Scientist: The target is a lipoprotein from Halobacillus: MKGWSITAFLALLLLCSCSNQERYIYEGDSEHWHGELEVNVTEKETTKDFALLFNGDVEELEEAGYVEYEYEMNTSTGNGEITLKHTPENGTFTHHSGSNSTMFNSDQTIRVTVEWGENKEEFVLKK

The starting antibody Fv is: VH: EVQLQQSGPELVKPGASVKVSCKASGYLSPVDQMYWVKQNHGESLEWIAYIIAYNDKTFYNQKFQGKATVTLDKSSSTAFMHLNSLTSEDSAVYYCARLHFQYYFWGQGTLVTVSA VL: QAVVTQESALTTSPGETVTLTCRSSTGAVTESHGANWVQEKPDHLFSGLIGVTNNRFPGVPARFSGSLTGDKAVLTITGAQTEDEAIYFCALVYKRLWVFGGGTKLTVL

A model of the two together, with the target as the first chain:
Amino acid sequence: MKGWSITAFLALLLLCSCSNQERYIYEGDSEHWHGELEVNVTEKETTKDFALLFNGDVEELEEAGYVEYEYEMNTSTGNGEITLKHTPENGTFTHHSGSNSTMFNSDQTIRVTVEWGENKEEFVLKK
Amino acid sequence: EVQLQQSGPELVKPGASVKVSCKASGYLSPVDQMYWVKQNHGESLEWIAYIIAYNDKTFYNQKFQGKATVTLDKSSSTAFMHLNSLTSEDSAVYYCARLHFQYYFWGQGTLVTVSA
Amino acid sequence: QAVVTQESALTTSPGETVTLTCRSSTGAVTESHGANWVQEKPDHLFSGLIGVTNNRFPGVPARFSGSLTGDKAVLTITGAQTEDEAIYFCALVYKRLWVFGGGTKLTVL
């Protein structure tokens, strides 16, 4: 193979690398929280970004000392949940995860549970 | 990847006002927060304020209360910062930054020059 | 008022590991301060690197990592490259107030 052929092949591969990415957004609310889950599915992986926003004063979260939250979703391979304990000073909680699976069932709802101090709220995220 | 496009440079006289815009080229999710930052001549950075897309709630650095007002037009995915009563100390480059989950995406900056 | 302190300048060589630190005048830096690291390249080009202590932004090379070590937030560049020559700012949150450090000028020779 001549150098020109290799170069042309690489350039063509770069042009074709603008491959498809599917993005799904789920959102929902409770009395004190707003939640969002963004799922990105590519040829190589599925990534999830979760955000949880507190609607009140962050001092209320600091007085509680911690926030525990989890979200649960159903997949063809099972349910997942995440629990995190910390009190961010900006009232915004985020979580990122990924897998090398490219299979994702977008036709589902996500159940969210948040606990802080003596409070507990449950809500769902939908498309 | 979302790009942020800020309005062009401003040359204004002391006492005037300026309004800087920052347009996101993608969607603006309810969890997004739009931040404004001042870069001084010494290259130090100061946070000015931010606004939350979900509920338009704003938070200001006390140093900039009364100086800056931030707003968000969700229909155009455009954030605005209004600076009033400009003095030479307000001459700086002003940046917007979009917080999307744990990620901050920065605009290209807007030079504001206050000259008598 | 809180002050965030960084090294003013550091020099390293290609392939070396370099550590940039970020200290708070109020005490130890914790997860609650949500340490952020931002790179400034010539002509005021700002790019986020690390959010919330240790979360690498998409597209940021794996040689960049963030952590809490002792009472400081730390940015580590494992195997520095010449294109890493830049100014690095850290920012900490105190009750929704963001405070930036003075920035570290990193030279890679």

All structures and binding outcomes here are computed predictions, not measurements.

Does H:V31W weaken the interaction with the target?

Colleague: Yes, it is predicted to. Numbering runs sequentially along each chain, with H: and L: marking the antibody's heavy and light chains and target residues unprefixed. H:V31 rests against E36, A51 and L53. Tryptophan trades L53 for T92 and T94, and L:S32 loses its hydrogen bond to the T87 backbone. The ring is probably too bulky here, and valine stays.

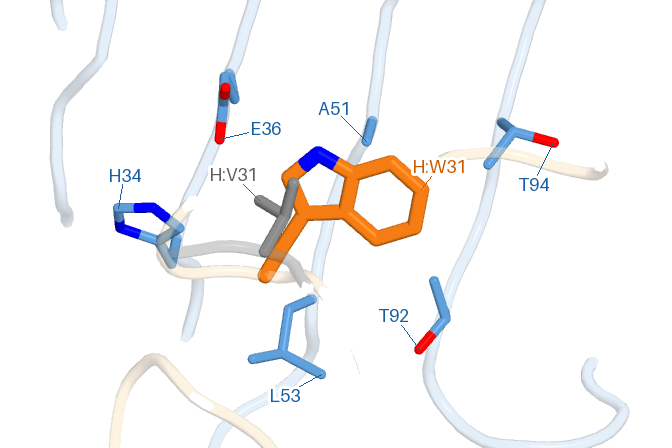
H:V31W near E36, A51, L53, T92 and T94, with the old side chain gray, the new one orange and target residues blue. These views use one predicted model apiece and draw its polar contacts as dashes; a bond that most other predictions lack is treated as absent in the text.

Scientist: True or false: relative to the start, H:Y27K would favor binding.

Colleague: True, as modelled, and this variant becomes the baseline. Neither residue holds a steady target contact, but the antibody shifts. H:K57 gains a hydrogen bond to the G56 backbone, H:F59 meets V58, and L:R96 forms a salt bridge with E62, while L:S32 loses its bonds to T87 and E89 and H:Y54 its packing against D29. Added positive charge may suit this acidic surface.

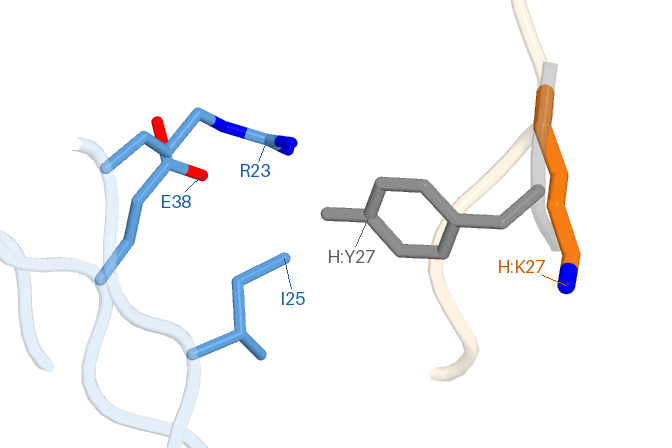
H:Y27K with target residues R23, I25 and E38.

Scientist: What is the expected outcome of H:H100R?

Colleague: Binding likely improves, so the mutation is kept. Histidine hydrogen-bonds to E38, whereas arginine forms salt bridges with E36 and E38. The longer side chain probably engages this polar patch better, although L:V93 loses touch with E89.

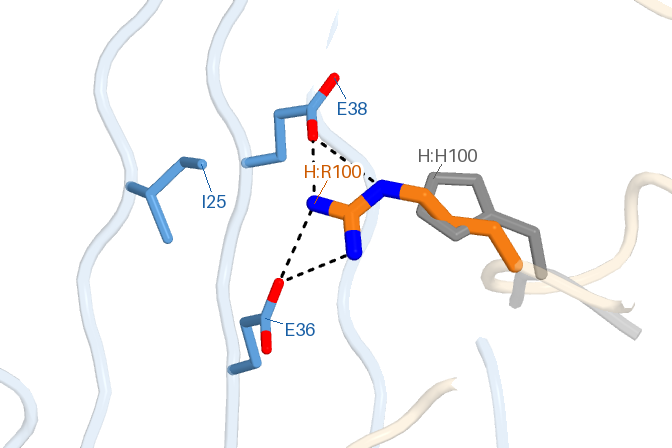
H:H100R with target residues I25, E36 and E38.

Scientist: Is H:Y54R likely to strengthen binding?

Colleague: No, it probably weakens it. In the baseline, tyrosine lies against H34, L53 and N55. Arginine keeps L53 and hydrogen-bonds to N55 but leaves H34. The ring's broad packing seems worth more than that bond and a new contact between L:S32 and H86.

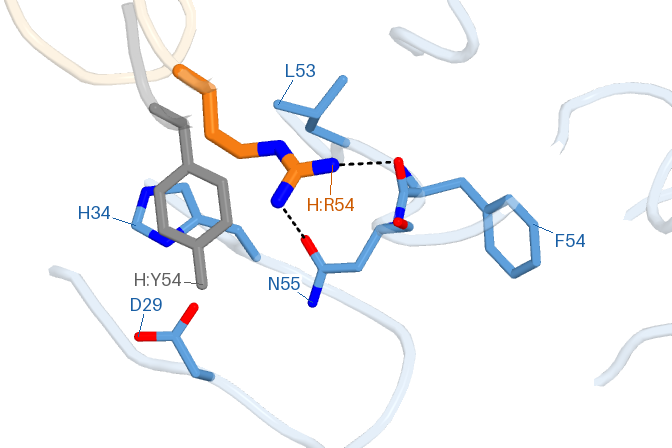
H:Y54R with target residues H34, L53 and N55.

Scientist: Does H:V31L weaken the interaction?

Colleague: Yes, the predicted interaction weakens. Valine now touches E36 and A51, and leucine keeps these while adding H34. The contacts alone don't explain the decline, but together with tryptophan it suggests that this site prefers a compact side chain.

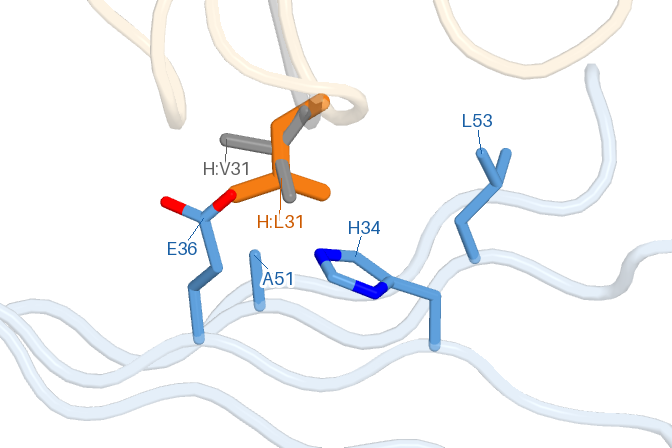
H:V31L with target residues H34, E36, A51 and L53.

Scientist: True or false: L:W98R would favor binding over the baseline.

Colleague: True, by prediction, and it is carried forward. Neither side chain contacts the target consistently, yet H:V31 regains L53 and L:N55 gains a hydrogen bond to H96. The benefit appears indirect, perhaps through charge or a small adjustment of the loops.

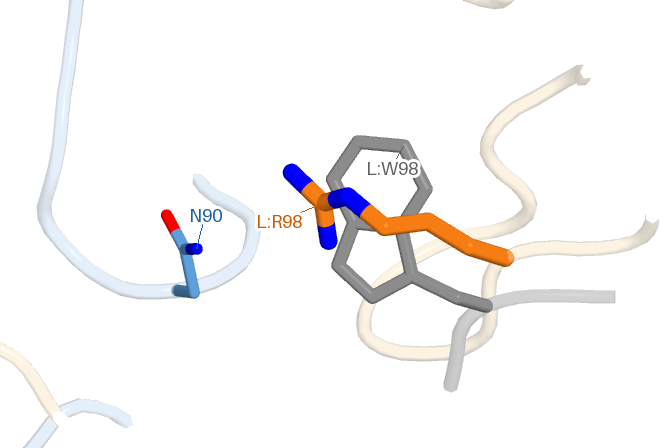
L:W98R with target residue N90.

Scientist: What should we expect from H:P30S?

Colleague: Binding is likely impaired. Proline sits against H34, and serine preserves that contact while adding hydrogen bonds to H34 and E36. However, H:Y50 and H:F59 lose their hold on N90, and H:F101 comes away from E36. Proline's rigidity may keep the loop in a shape that serves the wider interface.

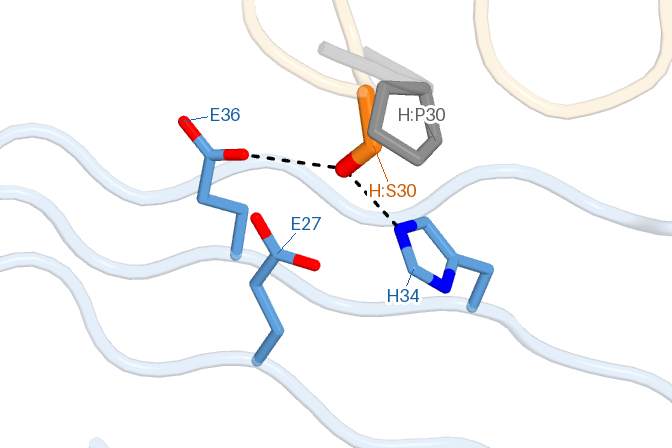
H:P30S with target residues E27, H34 and E36.

Scientist: Is H:Q33F likely to strengthen binding?

Colleague: No, it is expected to weaken it. Glutamine only grazes N90 and T92, while phenylalanine presses against L53 and N90. Despite gains that include a salt bridge from L:R98 to E89, H:V31 loses L53, H:F59 loses N90, and H:Y50 touches N90 without its hydrogen bond. The ring may be displacing its neighbors.

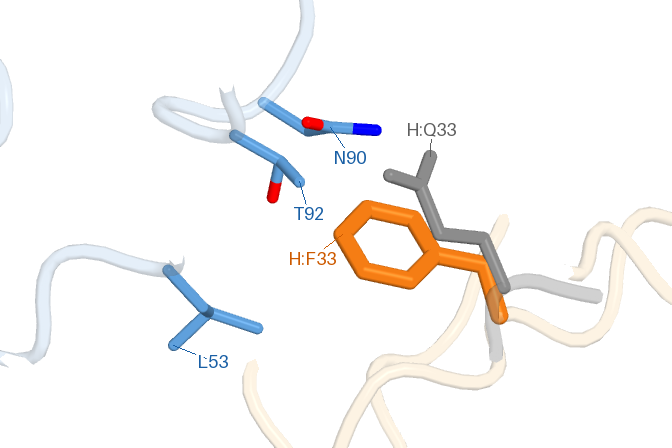
H:Q33F with target residues L53, N90 and T92.

Scientist: Does L:H33D weaken the interaction?

Colleague: No, the modelled interaction is essentially unaffected, and the baseline stands. Neither histidine nor aspartate makes a lasting target contact, which may explain why the negative charge is tolerated. H:I52 meets N90 and L:R96 meets E89, without evident benefit.

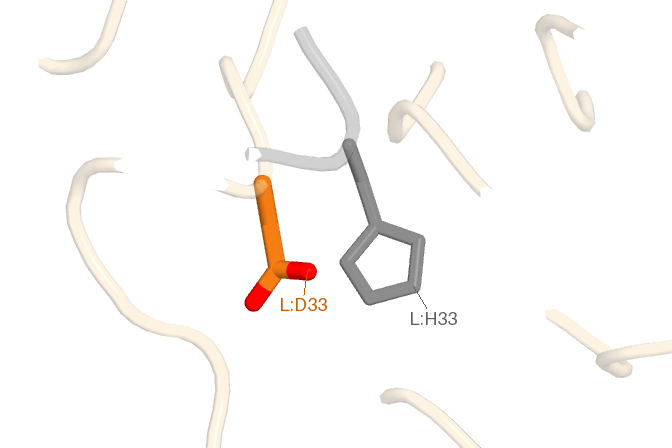
L:H33D, with no target residue close enough to draw.

Scientist: True or false: H:Q33L would favor binding.

Colleague: False; it is predicted to disfavor it. Leucine settles against N90, which glutamine only brushes, and H:Y35 gains hydrogen bonds to E89 and N90. Yet the losses seen with phenylalanine recur: H:V31 from L53, and H:Y50 and H:F59 from N90. A hydrophobic residue here seems to disturb the surrounding contacts.

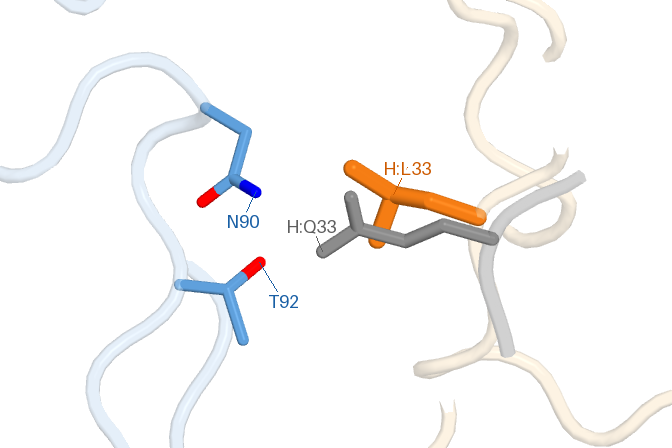
H:Q33L with target residues N90 and T92.

Scientist: How is H:Y104F expected to compare with the baseline?

Colleague: Binding is likely comparable, so tyrosine stays. Neither ring engages the target steadily, suggesting that the hydroxyl is dispensable. New contacts from H:Q33 and H:Y50 to N90 make no clear difference.

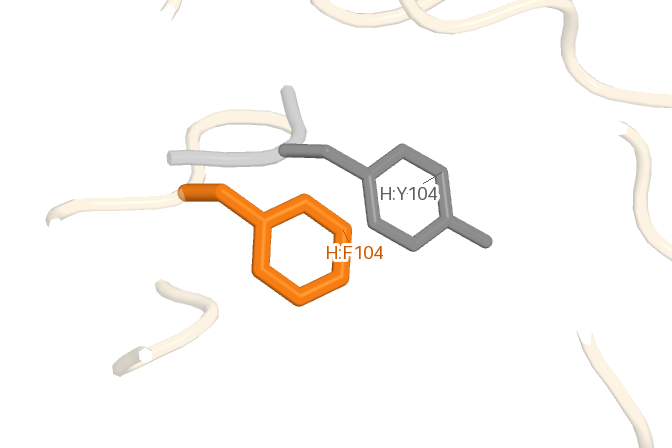
H:Y104F, with no target residue near enough to show.

Scientist: Is L:T53A likely to strengthen binding?

Colleague: No, it probably weakens it. Neither residue has a stable target contact, but L:N55, in the same loop, loses its hydrogen bond to H96. Threonine may help position that loop. Gains between H:I52 and N90 and between L:R98 and E89 apparently don't compensate.

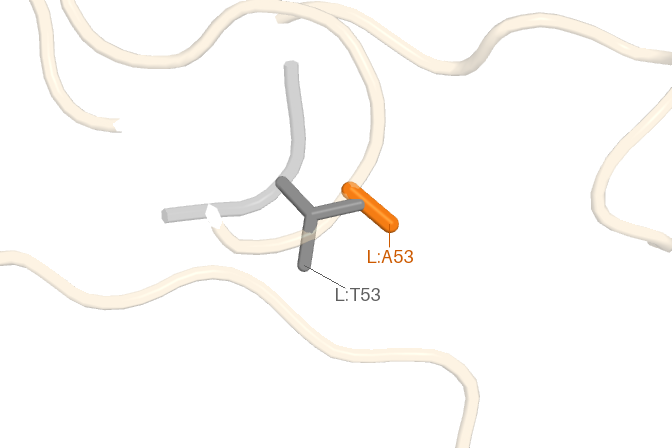
L:T53A, with no target residue within drawing range.

Scientist: Does H:R100Y weaken the interaction?

Colleague: No, predicted binding is essentially unchanged, and arginine remains. Arginine pairs with E36 and E38 but sits near the positively charged R23. Tyrosine gives up the salt bridges, hydrogen-bonds to R23 and E38, and leans on E38. These contacts and the relief of repulsion may offset the loss, so positive charge seems optional here.

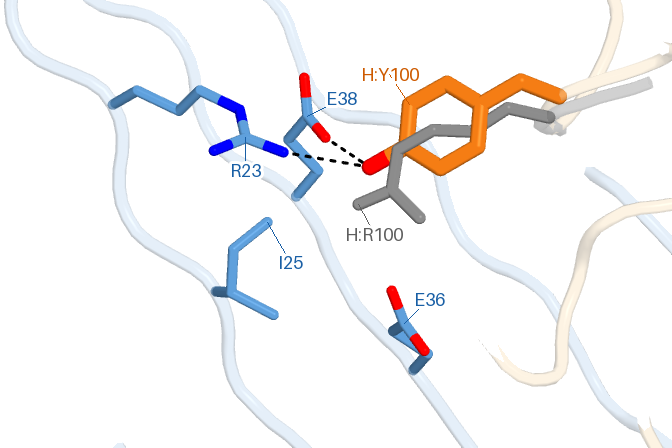
H:R100Y with target residues R23, I25, E36 and E38.

Scientist: True or false: H:F59I would favor binding.

Colleague: False; computed binding is about the same, and the variant isn't adopted. Phenylalanine rests on N90, whereas isoleucine has no persistent target contact. L:V93 regains E89, so either that compensates or the ring contributes little.

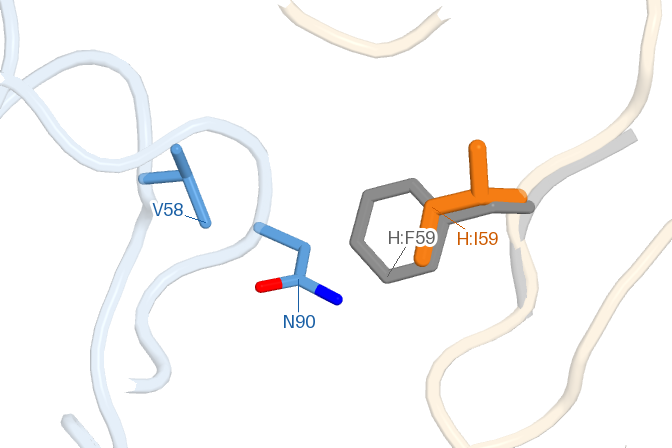
H:F59I with target residues V58 and N90.

Scientist: Which variant comes out best overall?

Colleague: The one combining H:Y27K, H:H100R and L:W98R. It is predicted to bind far better than the start, with a confidently modelled interface.

Its sequence is: VH: EVQLQQSGPELVKPGASVKVSCKASGKLSPVDQMYWVKQNHGESLEWIAYIIAYNDKTFYNQKFQGKATVTLDKSSSTAFMHLNSLTSEDSAVYYCARLRFQYYFWGQGTLVTVSA VL: QAVVTQESALTTSPGETVTLTCRSSTGAVTESHGANWVQEKPDHLFSGLIGVTNNRFPGVPARFSGSLTGDKAVLTITGAQTEDEAIYFCALVYKRLRVFGGGTKLTVL

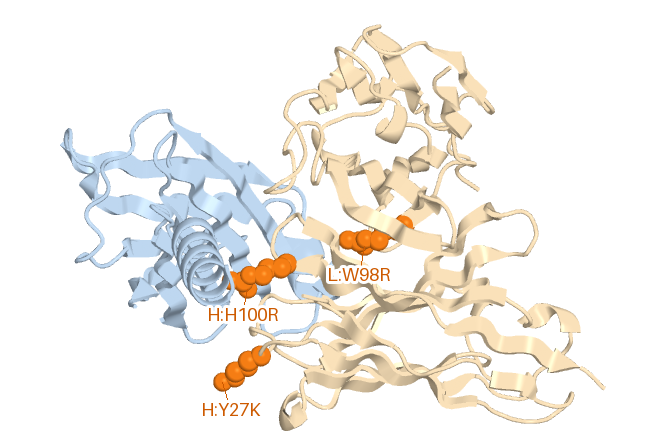
The final complex, with the target pale blue, the antibody pale orange and the mutated side chains as orange spheres.

Scientist: What does this target want from a binder?

Colleague: The predictions favor close packing across its strands, supported by polar contacts. They favor rigid H:P30 against H34, compact H:V31 against E36, A51 and L53, and aromatic H:Y54 against H34, L53 and N55. Heavy position 100 suits a long hydrogen-bonding side chain reaching E38, either arginine or tyrosine.

H:F101 covers E36, E38 and D49 through A51, H:Y103 and L:N55 bond to H96, H:Y50 bonds to N90, and L:R96 pairs with E62, though no variant tests these directly. Lysine at heavy 27 and arginine at light 98 appear to help indirectly.

The predictions argue against enlarging H:V31, making H:Q33 hydrophobic, trimming L:T53 to alanine, or trading H:P30 or H:Y54 for new hydrogen bonds. A local gain in contacts has to be weighed against what the rest of the interface loses.